The target is uL29, a protein of the large ribosomal subunit, from an unclassified Candidatus Dependentiae bacterium. Its sequence is: MKEKKDLKKLDAVALKQEVDSLRKELFNLRLNKITGQVKDYTQFGKLKVQIARALTFITQQEQAKSQEFENKKS

The binder is an antibody Fv, numbered sequentially along each chain, and it starts as: VH: QVQLVQSGAEVKKPGSSVKVSCKASGYTFNDYFISWVRQAPGQGLEYLGIIDLEVLAENYNEKFKGRVTITADKSTSTAYMELSSLRSEDTAVYYCARIPNDDSGSEDNRYVWGQGTMVTVSS VL: DVVMTQSPLSLPVTLGQPASISCRSSQSLVNSNGNSSLYWFQQRPGQSPRRLIYKVSNRDSGVPDRFSGSGSGTDFTLKISRVEAEDVGVYYCMQMLGPQQTFGQGTKLEIK

In silico complex, binder last:
């Protein structure tokens, strides 16, 4: 079992790296399913949720960064 | 009917790049992997890379590391393969193929190939 | 690096006679479920490849039952019980144990 990272503490660059890592893990699981090698299907849902969470935090951080930039201009 | 339609033949000079498209129809694009395979004249089949269209993750043949880029546009159901720094030995027919789900419960269990795209690299 | 080695590379056959093509992998192709990730493709002259057999012995839809696959581990065989004129072409084995696909060199089947 792999240790989960606390996504809330990652910046946008680290979150994008984590999304890439999670997508590769899900890719391998999906390939194993297609070739008939999967015994435990519960990991698919867990990885999809974690990817969605990471993408949401990226959007939130990018929105906060845009707001900070606009505030400094005023 | 599941169909993969590839872009037309290309003639390229050494050192340039080529981008081949593969438009899918007749199935849910994101549900399947697309692989890319090439065949030089009179030669066998050679794997280039594969993409998972649901999660947009790729794997490449190490022989082509840094020269092959596989992408997709989900809105047009189209996969792309780009080969850079072309050489004469890259002259080949390039195929895309949809990898089936070999689970016995699958309704759509066919290995579907595009018609091939001839890429000729010459000076 | 999984290397796939086919034999023979050229296979002239008389119509109506059996044909046999061997494929050997450099590593075991047995997956965690006990299945082997070995596939057979046919490429007729001027056409795209077509899958015949998946997971060693399972025929794809529309593939005649004169085609059969067998083997395990590292040694696999494609057999055609009675060769017909339409069987002319090149036959490839392929492994897909992981994301890397590796093809054999091909076996050219011809009518003599």
């Amino acid at each position: 079992m792999k240790e989960k990272k606390d996504l809330k503490k990652l910046d946008a660059v680290a979150l994008k790296q984590e999304v890439d890592s999670l997508r590769k893990e899900l890719f391998n699981l999906r390939l194993n399913k297609i070739t008939g090698q999967v015994k435990d299907y519960t990991q698919f849902g867990k990885l999809k949720v974690q990817i969605a969470r990471a993408l949401t935090f990226i959007t939130q951080q990018e929105q906060a960064k845009s707001q900070e930039f606009e505030n400094k201009k005023s | 009917q599941v169909q993969l339609v590839q872009s037309g033949a290309e003639v390229k000079k050494p050192g340039s790049s080529v981008k081949v498209s593969c438009k899918a129809s007749g199935y849910t694009f994101n549900d399947y992997f697309i692989s890319w395979v090439r065949q030089a004249p009179g030669q066998g089949l050679e794997y280039l890379g594969i993409i998972d269209l649901e999660v947009l993750a790729e794997n490449y043949n190490e022989k082509f590391k840094g020269r092959v880029t596989i992408t997709a546009d989900k809105s047009t159901s189209t996969a792309y393969m780009e080969l850079s720094s072309l050489r004469s030995e890259d002259t080949a027919v390039y195929y895309c193929a949809r990898i089936p789900n070999d689970d016995s419960g699958s309704e759509d269990n066919r290995y579907v190939w595009g018609q091939g795209t001839m890429v000729t690299v010459s000076s | 690096d999984v290397v796939m080695t086919q034999s023979p590379l050229s296979l002239p056959v008389t119509l109506g006679q059996p044909a046999s093509i061997s494929c050997r992998s450099s590593q075991s192709l047995v997956n965690s479920n006990g299945n082997s990730s070995l596939y057979w493709f046919q490429q007729r002259p001027g056409q795209s490849p077509r899958r015949l057999i998946y997971k060693v012995s399972n025929r794809d839809s529309g593939v005649p039952d004169r085609f059969s696959g067998s083997g395990s581990g590292t040694d696999f065989t494609l057999k055609i019980s009675r060769v017909e004129a339409e069987d002319v072409g090149v036959y490839y084995c392929m492994q897909m144990l992981g994301p890397q696909q590796t093809f054999g060199q091909g076996t050219k089947l011809e009518i003599k």

The site is mostly helical. The target's hydrophobic F27, L31 and I34 lie among the basic R23, K24, R30 and K33, and T35 leads into a loop from G36 to K39. All structures and outcomes here are computed, with no laboratory measurement behind them. Each variant is compared with the best design so far, called the template.

Problem: Would the heavy-chain F33E variant be a stronger or a weaker candidate for binding?

Solution: Weaker, the prediction says. In CDR-H1, the phenylalanine rests against the target's F27, R30, L31 and I34. With glutamate, no reliable pose emerges, probably because a charge suits this largely greasy patch poorly.

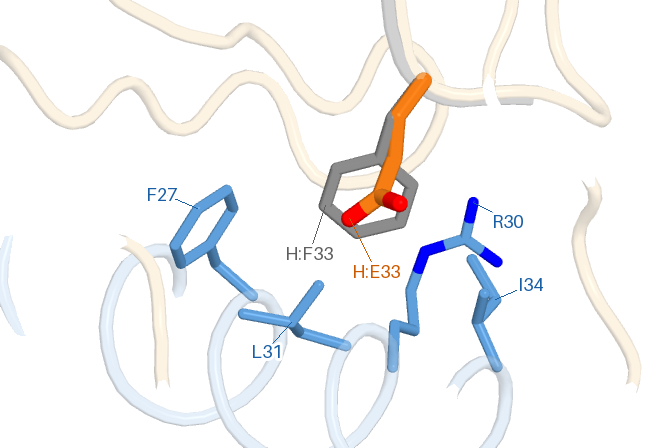
Heavy-chain F33E laid onto the earlier pose, with the old side chain gray, the new one orange, and target F27, R30, L31 and I34 blue. Only one of the repeated predictions is pictured each time, with dashes for its possible hydrogen bonds; the discussion ignores those that don't recur across predictions.

Problem: Does light-chain M96F bind more tightly or more loosely than the template?

Solution: More tightly, as modelled. Methionine in CDR-L3 only grazes target T35, whereas phenylalanine packs against L31, I34 and T35. The ring plausibly fills the space better here, and this variant becomes the template.

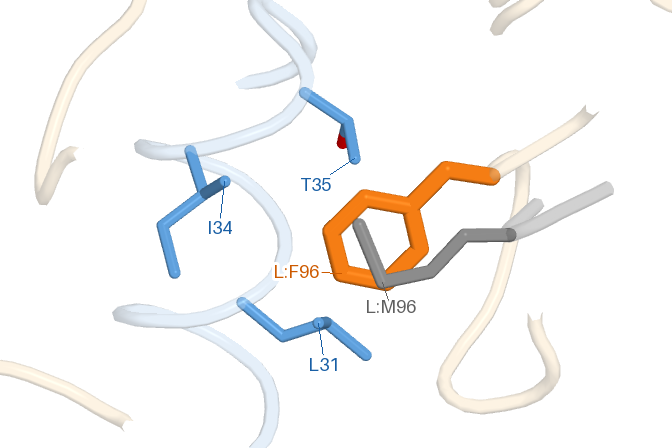
Light-chain M96F with target L31, I34 and T35.

Problem: What happens to binding with heavy-chain D103Y?

Solution: It is predicted to stay put. Tyrosine extends this CDR-H3 residue's reach from target G36 to I34 and T35, but other heavy-chain contacts with F27, K33 and I34 disappear, perhaps offsetting the gain. The template keeps aspartate.

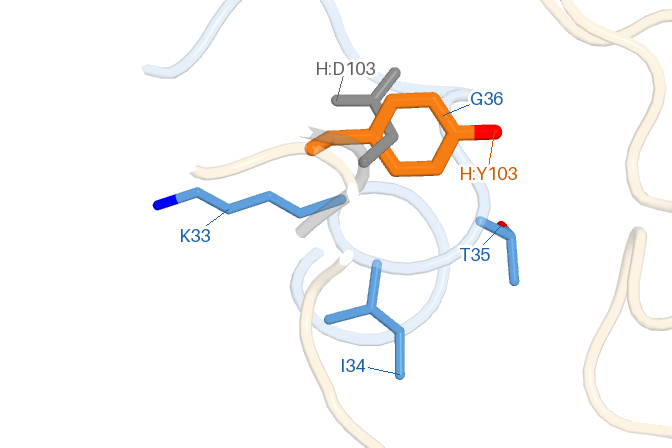
Heavy-chain D103Y with target K33, I34, T35 and G36.

Problem: Is binding better after light-chain Y39H, or not?

Solution: Not better; the prediction is about the same, so tyrosine stays. This CDR-L1 residue only brushes target I34 and T35, and histidine makes no lasting contact. There was apparently little to lose.

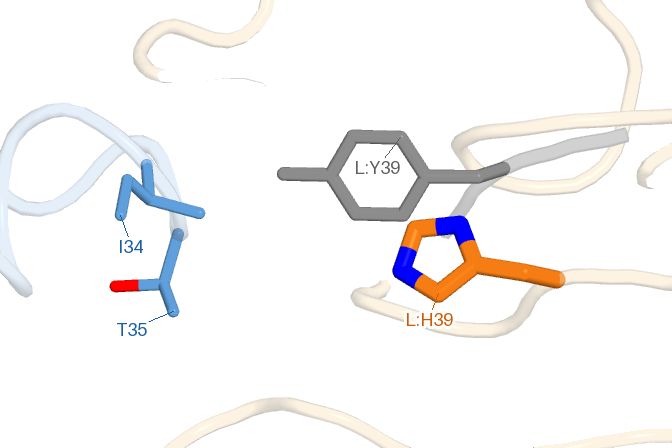
Light-chain Y39H with target I34 and T35.

Problem: Would heavy-chain I99Y make a stronger or a weaker candidate?

Solution: Weaker, by the computation. Both residues contact target I34 from CDR-H3, so the contacts offer no clear explanation. Tyrosine may be too bulky here, and isoleucine stays.

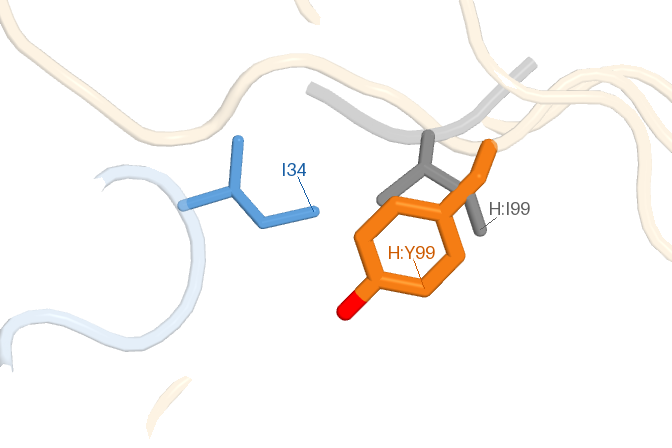
Heavy-chain I99Y with target I34.

Problem: Does heavy-chain N101M tighten or loosen binding?

Solution: Neither; it is expected to bind about as well. Both side chains merely skim target K33 and I34 from CDR-H3, and the mutation is set aside.

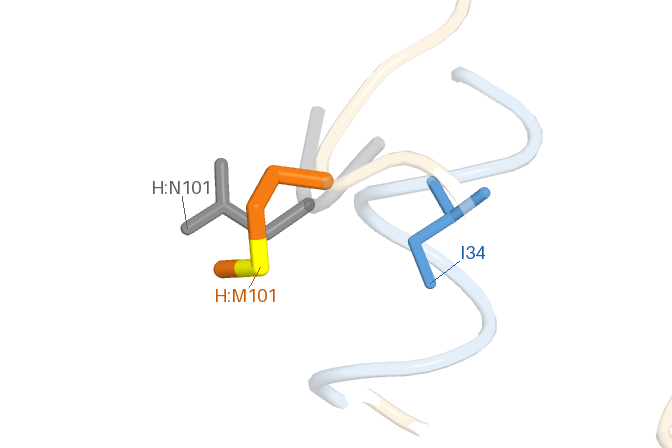
Heavy-chain N101M with target I34.

Problem: What does light-chain N33L do to binding?

Solution: Predicted binding holds level. Leucine preserves this CDR-L1 residue's packing against target Q37 and K39 but loses its hydrogen bond to the G36 backbone. That bond seems dispensable, though the template keeps it.

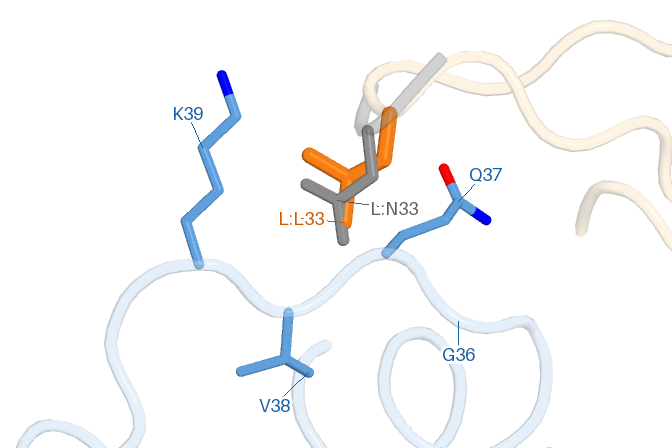
Light-chain N33L with target G36, Q37, V38 and K39.

Problem: Is binding better after heavy-chain D102G?

Solution: Better, yes, in the prediction. Where aspartate leans on target K33, glycine hydrogen-bonds to it through the backbone, and neighboring heavy-chain D103 gains a salt bridge with target R30. Glycine's flexibility may let CDR-H3 settle more favorably against the helix. The mutation joins the template.

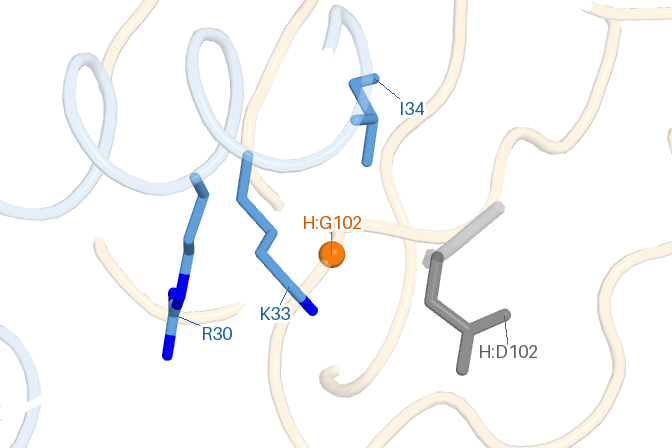
Heavy-chain D102G with target R30, K33 and I34, the old binder laid onto the new pose.

Problem: Would heavy-chain A57V be a stronger or a weaker candidate?

Solution: Neither; it computes as equivalent and is not adopted. In CDR-H2, valine adds target R23 to alanine's contacts with K24 and F27. Meanwhile, light-chain S32 loses hydrogen bonds to the target loop, which may cancel any benefit.

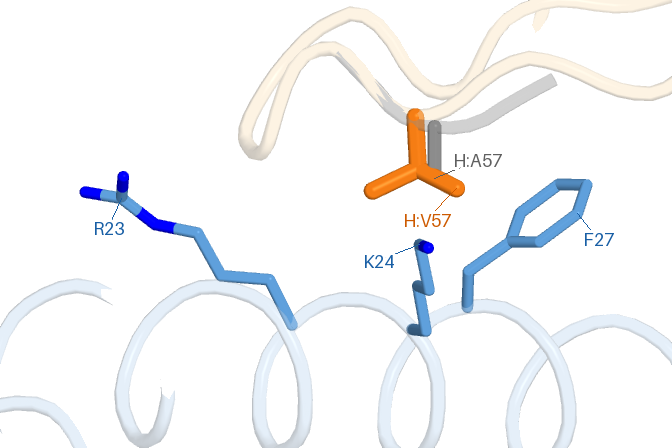
Heavy-chain A57V with target R23, K24 and F27.

Problem: Does heavy-chain E54L bind more tightly or more loosely?

Solution: Far more loosely, according to the prediction. Leucine touches target R30 but cannot replace the CDR-H2 glutamate's salt bridge. Heavy-chain D103 also loses its bridge to R30, and heavy-chain G102 its bond to target K33. Negative charge here appears important, and glutamate stays.

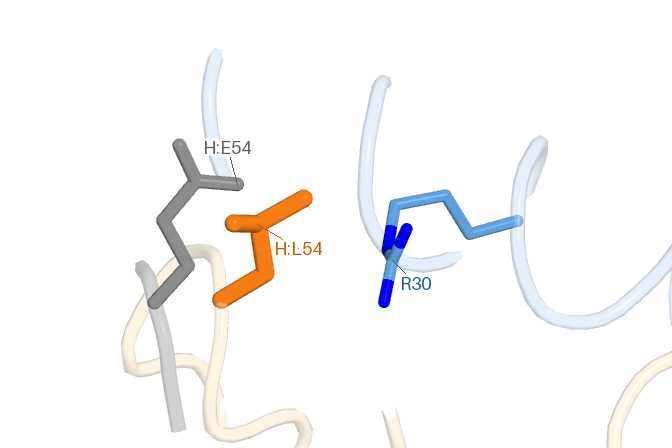
Heavy-chain E54L with target R30.

Problem: What happens to binding with heavy-chain A57V + light-chain S32I + light-chain S37N?

Solution: It is predicted to go up, and all three enter the template. Valine again reaches target R23. In CDR-L1, isoleucine gives up two of serine's hydrogen bonds but keeps a backbone bond to target Q37 and adds V38 to its packing against Q37 and K39. Asparagine retains serine's bond to the target T35 backbone and also packs against that residue. Since A57V alone is neutral, the light-chain mutations probably contribute, but their shares cannot be separated.

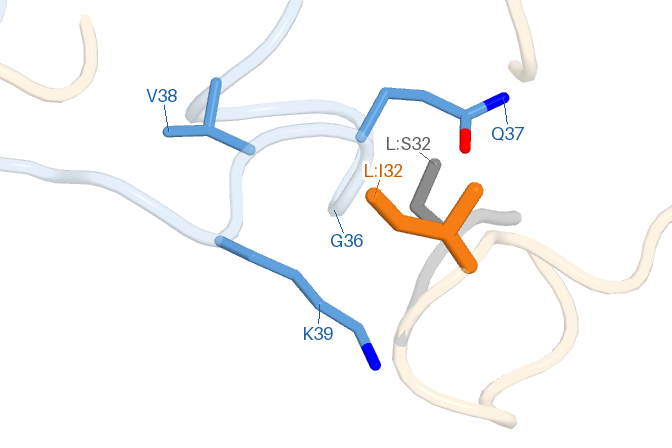
Light-chain S32I with target G36, Q37, V38 and K39.

Problem: Is binding better after heavy-chain N59Y, or not?

Solution: Not better; modelled binding is essentially unchanged. Either CDR-H2 residue sits against target F27, and the larger ring finds no new partner. Asparagine remains.

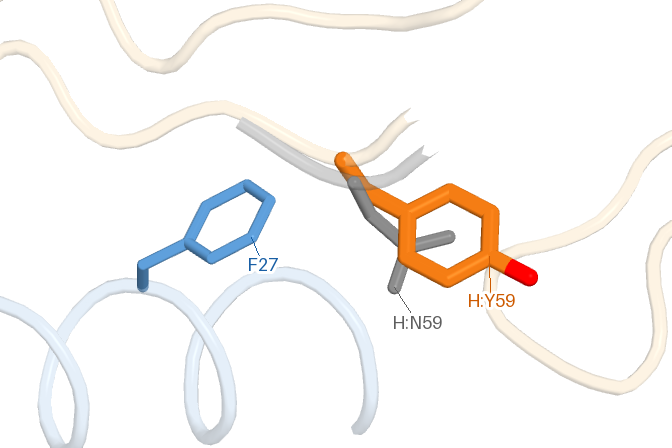
Heavy-chain N59Y with target F27.

Problem: Would heavy-chain D52P + light-chain I32W + light-chain L97Y be a stronger or a weaker candidate?

Solution: Far weaker in the prediction, so it is dropped. No dependable pose is found. Proline removes a CDR-H2 salt bridge to target R30, tryptophan may crowd the target loop, and tyrosine enlarges a CDR-L3 residue that scarcely meets target T35 and Q37. Any of them could be responsible.

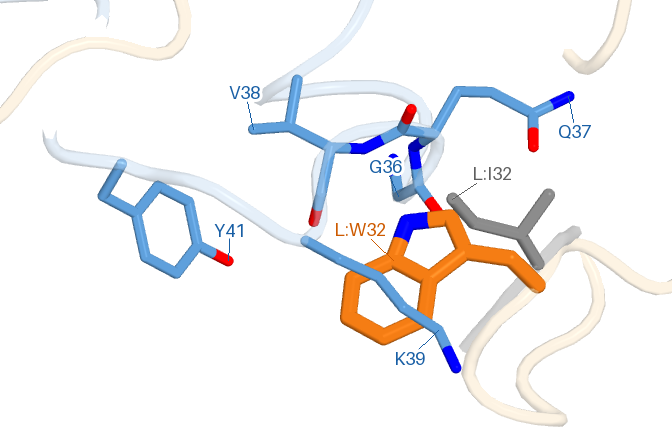
Light-chain I32W laid onto the earlier pose, with target G36, Q37, V38, K39 and Y41.

Problem: Does heavy-chain D52V + G102W + D103E bind more tightly or more loosely?

Solution: Much more loosely, as computed, and the template stands. Valine touches target F27 and R30 without a salt bridge. Tryptophan packs against target K33 in place of glycine's hydrogen bond. Glutamate makes no stable contact, whereas the template's D103 pairs with target R30 and K48 and touches F44. The combined loss of polar contacts is a plausible cause.

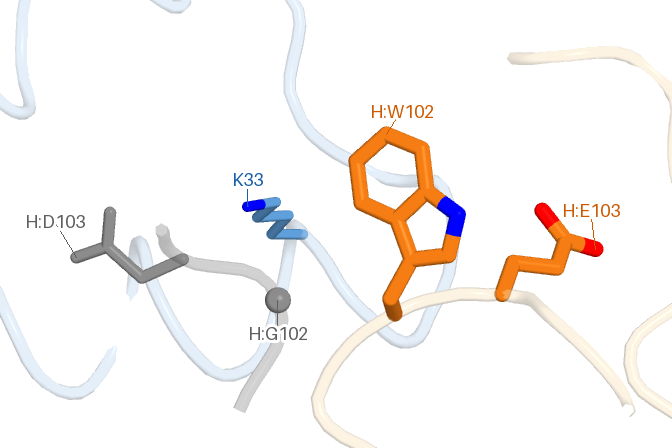
Heavy-chain D103E and G102W with target K33, the old binder laid onto the new pose.

Problem: What happens when heavy-chain N101M is made on the current template?

Solution: Predicted binding again stays put, and asparagine is retained. Methionine trades a contact with target R30 for one with I34. Heavy-chain D103 loses its bridge to R30, but heavy-chain D31, D52 and E54 gain contacts with that arginine, possibly compensating.

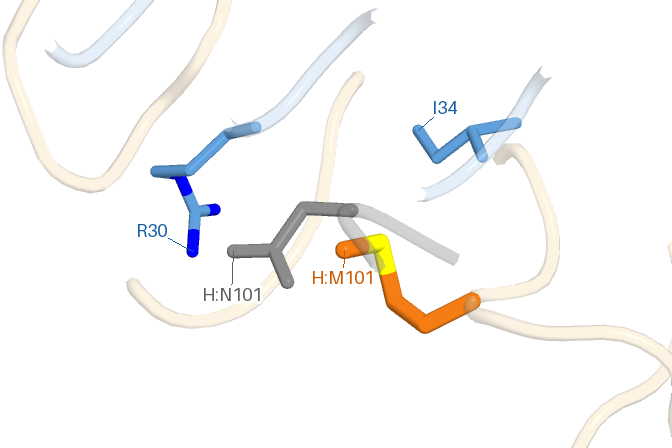
Heavy-chain N101M with target R30 and I34, the old binder laid onto the new pose.

Problem: Is binding better after light-chain F96Q?

Solution: No; it is modelled as about equal. Glutamine keeps the contact with target T35 and loses I34. Phenylalanine stays, but its earlier benefit may owe more to reaching T35 than to being aromatic, or may matter less in this template.

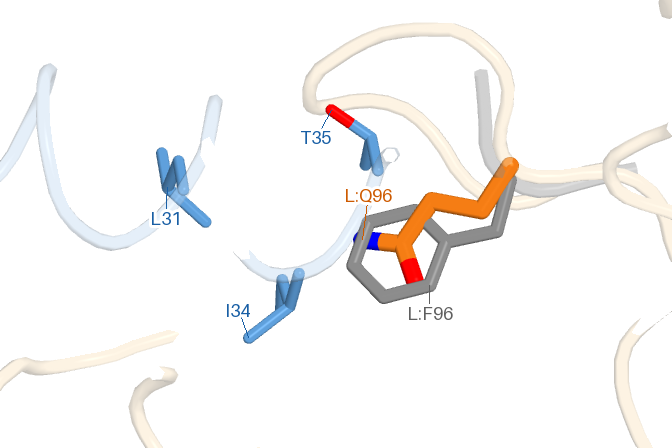
Light-chain F96Q with target L31, I34 and T35.

Problem: Would light-chain I32L be a stronger or a weaker candidate?

Solution: Neither, by prediction, so isoleucine remains. Leucine lets go of target V38 but holds Q37 and K39. It gains a backbone hydrogen bond with target G36 as light-chain N33 loses one, an apparently even trade.

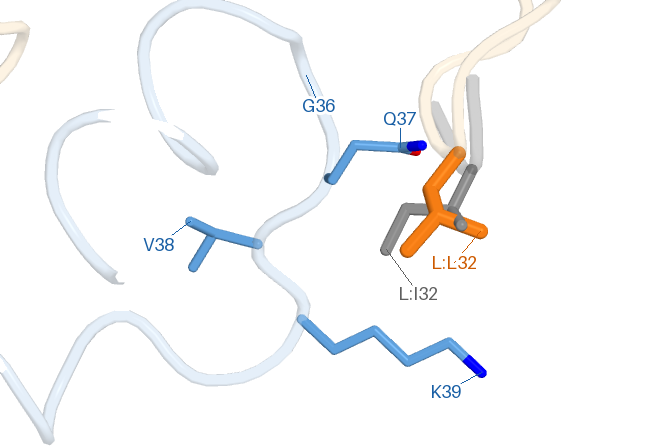
Light-chain I32L with target G36, Q37, V38 and K39.

The best design carries heavy-chain A57V + D102G and light-chain S32I + S37N + M96F. It has a confidently modelled interface and is predicted to bind far better than the start. Its sequence is: VH: QVQLVQSGAEVKKPGSSVKVSCKASGYTFNDYFISWVRQAPGQGLEYLGIIDLEVLVENYNEKFKGRVTITADKSTSTAYMELSSLRSEDTAVYYCARIPNGDSGSEDNRYVWGQGTMVTVSS VL: DVVMTQSPLSLPVTLGQPASISCRSSQSLVNINGNSNLYWFQQRPGQSPRRLIYKVSNRDSGVPDRFSGSGSGTDFTLKISRVEAEDVGVYYCMQFLGPQQTFGQGTKLEIK

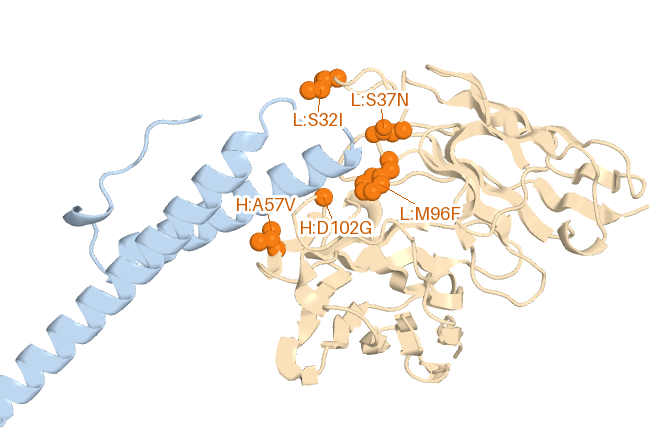
The final complex, with the target pale blue, the binder pale orange and the mutated side chains as orange spheres.

So what does this target want? Along its helix, the predictions favor a hydrophobic ring at heavy-chain 33, covering target F27, L31 and I34, and acidic residues around target R30. The evidence is clearest for heavy-chain E54, with D52 and D103 also forming salt bridges. Glycine is favored at heavy-chain 102, where the backbone meets target K33.

Near target T35 and the loop, the predictions favor a light-chain 96 that reaches T35, whether phenylalanine or glutamine. They also favor isoleucine or leucine at light-chain 32, in combination with light-chain N37 and heavy-chain V57.

They argue against glutamate at heavy-chain 33, tyrosine at heavy-chain 99 and replacing the CDR-H2 acids with nonpolar residues. Extra bulk at heavy-chain 59, 101 or 103 brings no predicted gain, even when it adds contacts.